Mutating a minibinder against CheY

The target was the chemotaxis protein CheY from Pseudomonadota.

Target sequence: MTNSKTVHLVDDDEAIRHSASFMLRHAGYTVKTYKDGVTFLDEVTPEDSGCVLLDVRMPVMDGLAVQKAMASKGIAMPVVVLTGHGDVSVAVEAMKGGAIDFLEKPYEKSALLTAIENGLAAVKNRDSHDRRQQEAAALIAQLTPREKEVLERLVAGLTNKMIAEELDISHRTVEIHRANLMEKLEADSLSAALRIAFAAGLDEESPTA

Starting binder: SELERELRAKLAELKIFNRFVREMAQEEARAKRAYRRDKSKRQDFIDAAKEHKFVAEARGMLIEEIEEVRAKL

In silico complex, binder last:
């Protein structure tokens, strides 16, 4: 009953783990930390509650393997995946594996707190999940066709140069579309824009649509 | 007192943060030198600087808590 604000932080970087744990406790969360996925899987049970922040790139057992093992052990806590810089393909794989969100490292305090709020909201009820999906779809609906084409390719992991080549437009034109879509999505980072795209379902293969 | 025990615990944690900030500053300096030699390392340098800033921010928050406790003594 009192575990609605518990965060399980799995990260092998001692300084980052310690600092993030401090920031989360300062914000009022109960925090449990784990230096690696093996320790996390050894200590948690299906009866544990809260949200899991899970680093993907860890030695020995990566976070995707941890996520899979959680499912096998019946551990249903929502997972926010911590991804490395520019690793959209890993974020996509984590989301396909059932993660409810992702956060790109290195992250800032505000992004960390927002991700936790979203993760814990998902624990509450599926109405919060449906609202998030509807809000994302509404934001996506404001994009021009060109802006949506750019966003889809960002989700696919393409660089601005590759997007420019595929769409047969200049690199500068891609930058302009990217700036405009970021504004319309109310996103202050690429990761934020990608999270909206994932919530709206743009990470699914829709080759003709 | 309870406040004095709290202050001592926070000061002990500050020693830990001081070590982490120093380590992150050293990592950033190494990443900067690597970037100077090899421009493909630019993102590694940016990431190290961001991590240094993140840890330094946590330390700053602890310092604010320490000052709050001191003001009550």
């Amino acid at each position: 009953m009192t575990n609605s604000k518990t965060v399980h932080l799995v990260d092998d970087d001692e300084a980052i783990r310690h600092s993030a744990s401090f920031m989360l406790r300062h914000a009022g969360y109960t925090v449990k930390t784990y230096k690696d996925g093996v320790t996390f899987l050894d200590e948690v049970t299906p009866e544990d509650s809260g949200c899991v922040l899970l680093d993907v790139r860890m030695p020995v057992m990566d976070g995707l393997a941890v996520q899979k093992a959680m499912a096998s052990k019946g551990i249903a806590m929502p997972v926010v995946v911590l991804t490395g810089h520019g690793d959209v393909s890993v974020a996509v794989e984590a989301m396909k594996g059932g993660a409810i969100d992702f956060l790109e490292k290195p992250y800032e305090k505000s992004a960390l707190l927002t991700a936790i709020e979203n993760g814990l909201a998902a624990v509450k009820n599926r109405d919060s999940h449906d609202r998030r999906q509807q809000e994302a779809a509404a934001l996506i609906a404001q994009l021009t066709p060109r802006e949506k084409e750019v966003l889809e390719r960002l989700v696919a992991g393409l660089t601005n140069k590759m997007i420019a080549e595929e769409l047969d437009i200049s690199h500068r034109t891609v930058e302009i579309h990217r700036a405009n879509l970021m504004e319309k999505l109310e996103a202050d980072s690429l990761s934020a824009a990608l999270r909206i795209a994932f919530a709206a379902g743009l990470d699914e293969e829709s080759p003709t649509a | 007192s309870e406040l004095e025990r709290e202050l001592r615990a926070k000061l002990a944690e500050l020693k830990i943060f001081n070590r982490f900030v120093r380590e992150m500053a050293q990592e950033e300096a190494r990443a900067k030198r690597a970037y100077r030699r090899d421009k493909s390392k630019r993102q590694d340098f940016i990431d190290a600087a961001k991590e240094h800033k993140f840890v330094a921010e946590a330390r700053g928050m602890l310092i604010e808590e320490i000052e709050e406790v001191r003001a009550k003594l």

Every structure and outcome here was a computed prediction, and none was measured at the bench.

The interaction between the target and the K39S, E51Y mutant was predicted to benefit. Glu51, on the binder's second helix, had lain against the target's Ile16 and Pro106, close to the like charge of its Asp13. Tyrosine kept both nonpolar contacts and presumably relieved the repulsion. Binder position 39, in a loop, made no lasting contact before or after, though the two mutations were not separated. This mutant became the parent, the design on which further mutations were made.

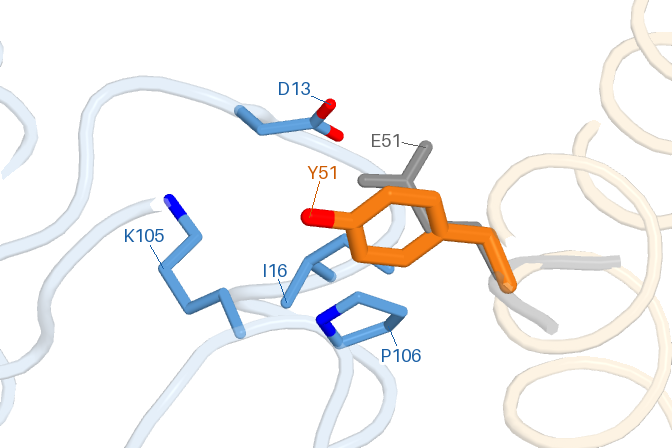
E51Y is shown near target Asp13, Ile16 and Pro106, with the old side chain gray, the new one orange and target residues blue. Only one of the repeated predictions is pictured each time, with dashes for its possible hydrogen bonds; the description keeps to bonds found in a majority of the models.

Judged against that parent, E13D conferred improved predicted binding. Glu13, on the binder's first helix, had rested against the target's His18 and hydrogen-bonded to it. The shorter aspartate kept only the hydrogen bond, so the contacts did not explain the gain. E13D was carried forward.

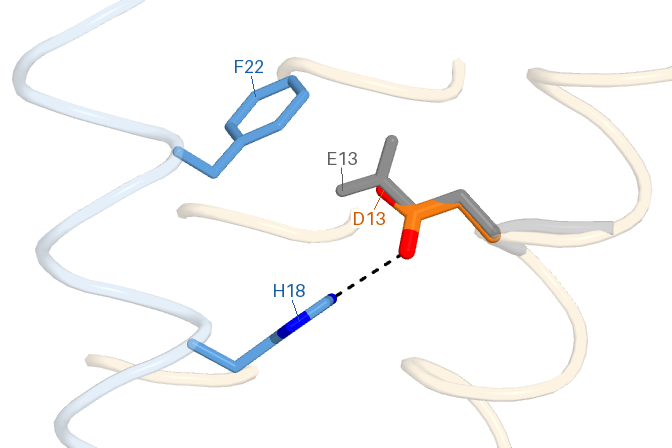
E13D is shown beside target His18 and Phe22.

The first helix then received I16K and M24F, and modelled binding declined. The binder's Ile16 had leaned on target His18, which lysine only grazed. Binder Met24 had touched the target's Ile16, and phenylalanine reached its Ala15 as well. Either the looser contact or the rigid, bulkier ring could have been responsible, and the parent was kept.

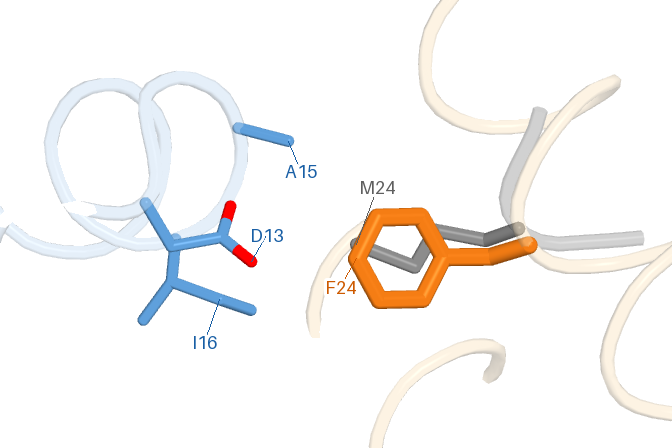
M24F is shown with target Asp13, Ala15 and Ile16.

The target's interaction with the D13E, F20E, E27R mutant was predicted to suffer. The binder's Phe20 had covered target Glu14, Ala15 and His18. Glutamate still met the latter two and hydrogen-bonded to the histidine, but set a negative charge beside Glu14. That may have outweighed a new salt bridge from binder Arg27 to target Asp13. Binder Glu13, meanwhile, kept the bond to target His18 and touched Phe22 nearby. None of these mutations was retained.

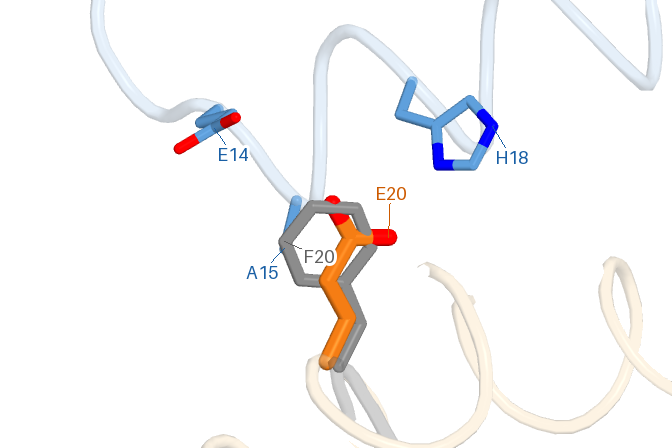
F20E is shown with target Glu14, Ala15 and His18.

Compared with the parent, I16K with F20I gave diminished predicted binding. The binder's Lys16 lay against target His18 and formed a salt bridge with target Glu14, but Ile20 no longer reached that glutamate as the ring had. The added charge pair apparently could not make up for the smaller side chain, and the parent stood.

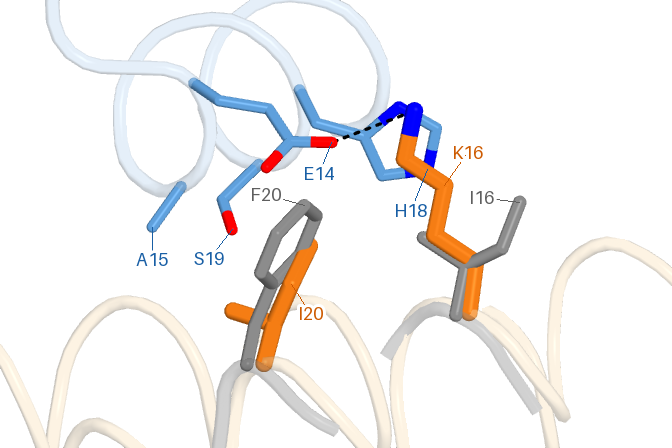
F20I and I16K are shown near target Glu14, Ala15 and His18.

R19P and F20A were made together, and the outcome was a steep decline in computed binding. The binder's Arg19 lost its salt bridge to target Glu14, while alanine at position 20 merely brushed target Ala15. Proline, which lacks a backbone amide hydrogen, may also have disturbed the first helix. Both were dropped.

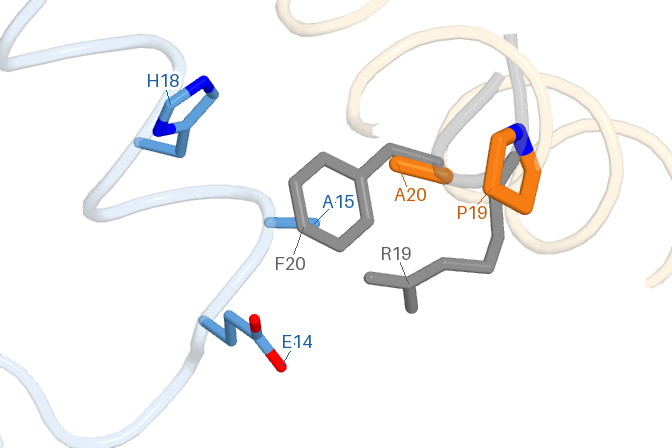
F20A and R19P are shown with target Glu14, Ala15 and His18.

The interaction with the F20V mutant was predicted to suffer badly. Of the three target residues the ring had covered, valine reached only Ala15, and on the other helix binder Gln43 lost its hydrogen bond to target His85. Here the cost belonged to a single mutation, suggesting that a small hydrophobic side chain could not span this patch. The binder kept Phe20.

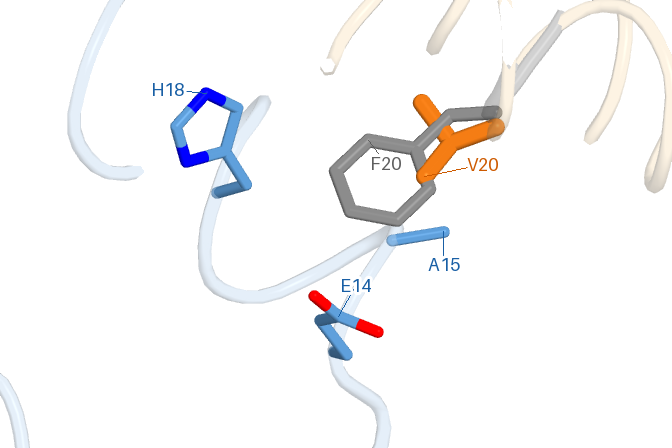
F20V is shown beside target Glu14, Ala15 and His18.

Relative to the parent, R19N, F20L and D47I conferred greatly diminished modelled binding. Leucine touched the same target residues as phenylalanine, but asparagine gave up the salt bridge to target Glu14. On the second helix, binder Asp47 had hydrogen-bonded to target His85; isoleucine lay against it and Pro106 without that bond. The lost polar contacts, the missing flat ring or both could have mattered, and the mutant was set aside.

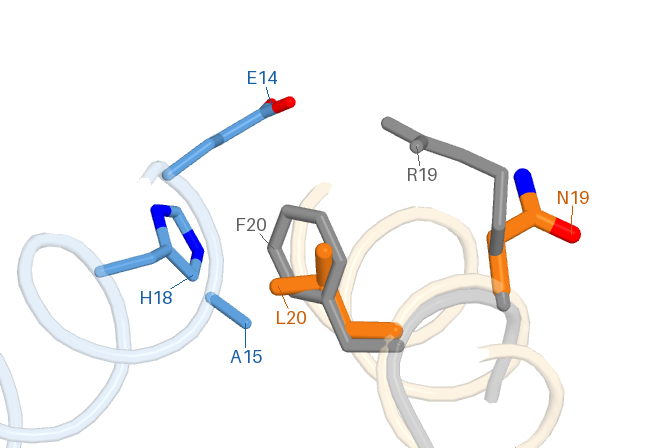
F20L and R19N are shown with target Glu14, Ala15 and His18.

Next came R19E, E57N and E65D, and predicted binding fell sharply. In the parent, binder Arg19 and Glu57 had formed salt bridges with target Glu14 and Lys109, and binder Glu65 had hydrogen-bonded to target His26. The mutant could not be placed reliably on the target, so its contacts were unknown. Reversing one charge, removing another and shortening a third side chain plausibly undid those pairings. The parent remained.

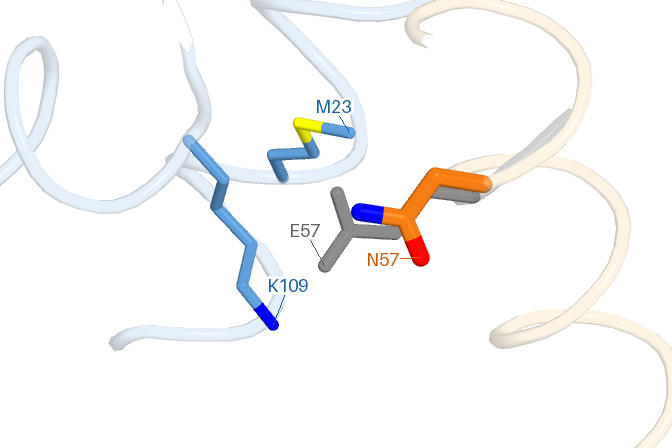
E57N is shown with target Met23 and Lys109.

The interaction between the target and the I16K, E27K, E67K mutant was predicted to benefit greatly. The binder's Lys16 rested on target His18 as isoleucine had, its Lys27 just reached target Asp13, and its position 67 stayed out of steady contact. These modest differences did not explain so large a gain. Replacing two acids and adding three lysines may have suited the target's acidic Asp13 and Glu14 at longer range, but no single mutation could be credited. All three passed into the new parent.

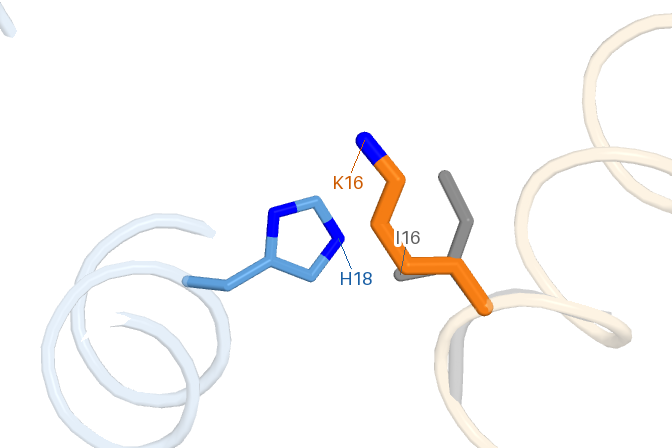
I16K is shown beside target His18.

Judged against this parent, F20I, V55Y and E65T conferred much weaker predicted binding. Binder Val55 had only skimmed target Ala15, Ile16 and Ser19; tyrosine settled against them and hydrogen-bonded to the backbone of that Ile16. However, binder Ile20 reached only target Ala15, and Thr65 lost the bond to target His26. The binder's Met24 and Phe54 also left target Ile16, perhaps displaced by the tyrosine, and its Lys16 took over Arg19's salt bridge to target Glu14. The mutant was discarded.

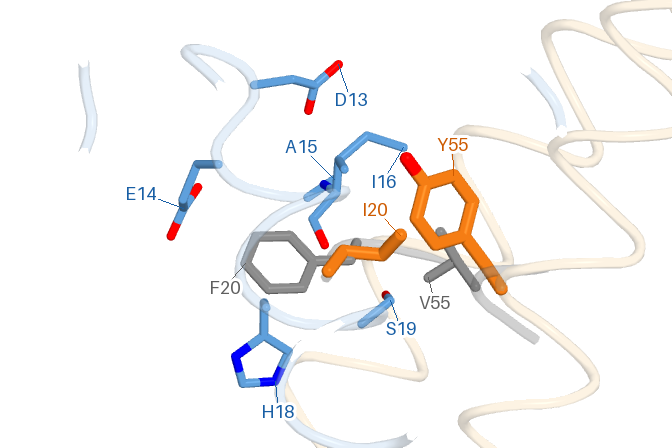
V55Y and F20I are shown with target Ala15, Ile16, His18 and Ser19.

Y51K was made alone, and computed binding was about unchanged. Lysine lay against target Ile16 and Pro106 just as tyrosine had, although binder Met24 lost its contact with that isoleucine. This suggested that position 51 needed no aromatic ring, and that a long side chain without negative charge would serve. The parent kept Tyr51.

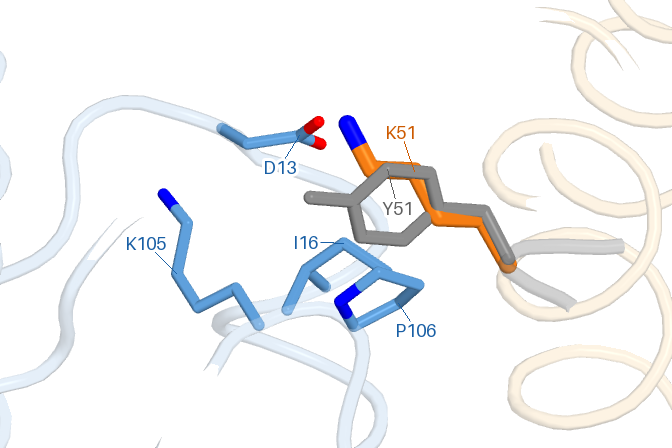
Y51K is shown near target Asp13, Ile16 and Pro106.

The interaction with the F54I mutant was expected to suffer. Phe54, on the binder's second helix, had nestled among target Ile16, Ser19, Ala20, Met23, Tyr107 and Glu108. Isoleucine made only glancing contacts, and binder Glu57 came away from target Met23 and Lys109, losing its salt bridge. The shorter, branched side chain probably left this site underfilled, and Phe54 stayed.

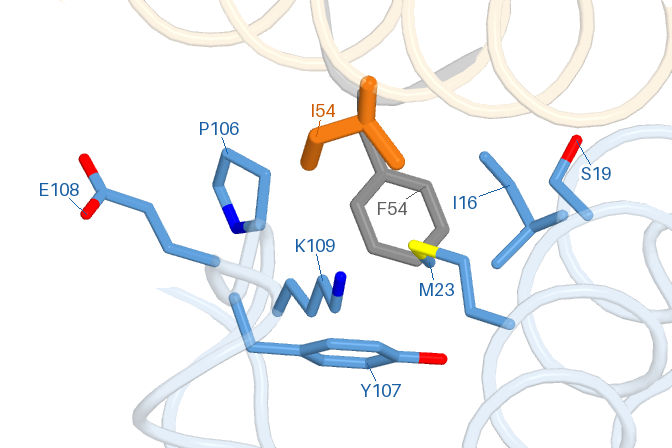
F54I is shown among target Ile16, Met23, Tyr107 and Lys109.

Set against the parent, F20K with D47F gave greatly diminished predicted binding. Binder Lys20 paired with target Glu14 but left His18, and binder Arg19 lost its own bridge to that glutamate. Phe47 added contact with target His85, while the binder's Met24 and Phe54 parted from target Ile16 and Glu108, respectively. Exchanging one salt bridge for another probably did little to repay the loss of the ring at position 20. Neither mutation was kept.

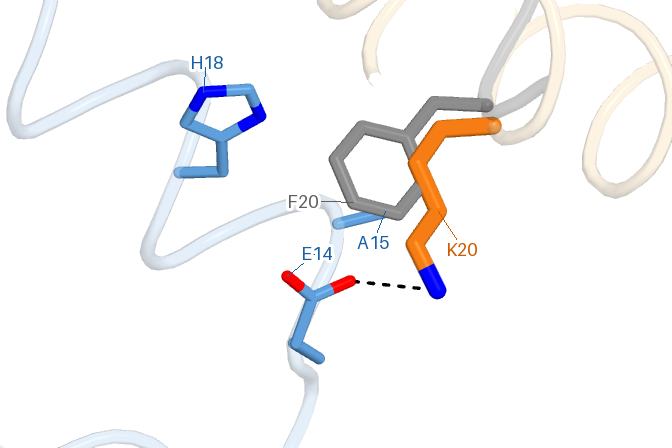
F20K is shown with target Glu14, Ala15 and His18.

The second helix received F54Y and V55I, and the outcome was a large decline in modelled binding. Tyrosine lost phenylalanine's contacts with target Ile16 and Glu108. Binder Ile55 now pressed on that isoleucine, and binder Met24 no longer did. An extra hydroxyl and a bulkier neighbour may have crowded a snug site, though their effects were not separated. The parent was retained.

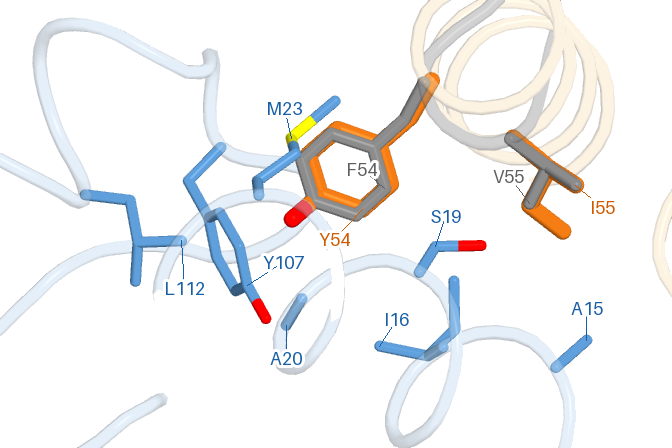
F54Y and V55I are shown among target Ile16, Ser19, Met23 and Tyr107.

The best design overall carried E13D, I16K, E27K, K39S, E51Y and E67K, and was predicted to bind far better than the start, with a confidently modelled interface.

Final binder: SELERELRAKLADLKKFNRFVREMAQKEARAKRAYRRDSSKRQDFIDAAKYHKFVAEARGMLIEEIKEVRAKL

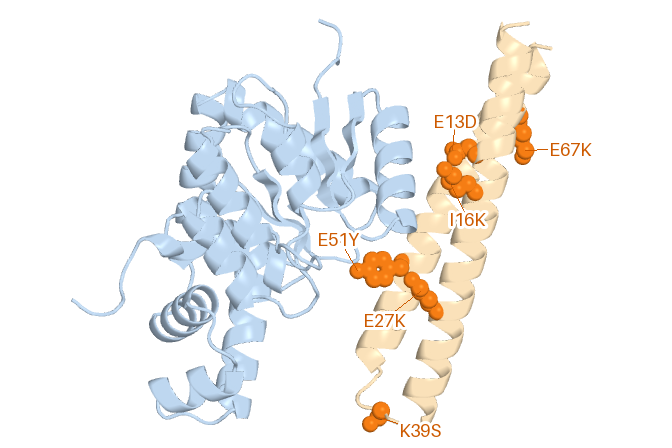
The final complex is shown with the target pale blue, the binder pale orange and the mutated side chains as orange spheres.

Taken together, the predictions favored two phenylalanines on the binder: Phe20 across target Glu14, Ala15 and His18, and Phe54 among target Ile16, Met23 and Tyr107. Shrinking either alone was costly. The binder's Phe17, Ala58, Met61 and Leu62 supplied further nonpolar contact around target Phe22 and Met23, but were never varied.

Around that core, the favored design paired binder Asp13 with target His18, Arg19 with target Glu14, Gln43 with target His85, Glu57 with target Lys109, and Glu65 with target His26. The predictions also favored tyrosine or lysine at binder position 51, and lysines at 16, 27 and 67 as a group. They argued against acids facing the target's Asp13 and Glu14, against extra bulk at binder positions 24, 54 and 55, and against giving up the polar pairs, although those warnings rested mainly on mutants with several changes.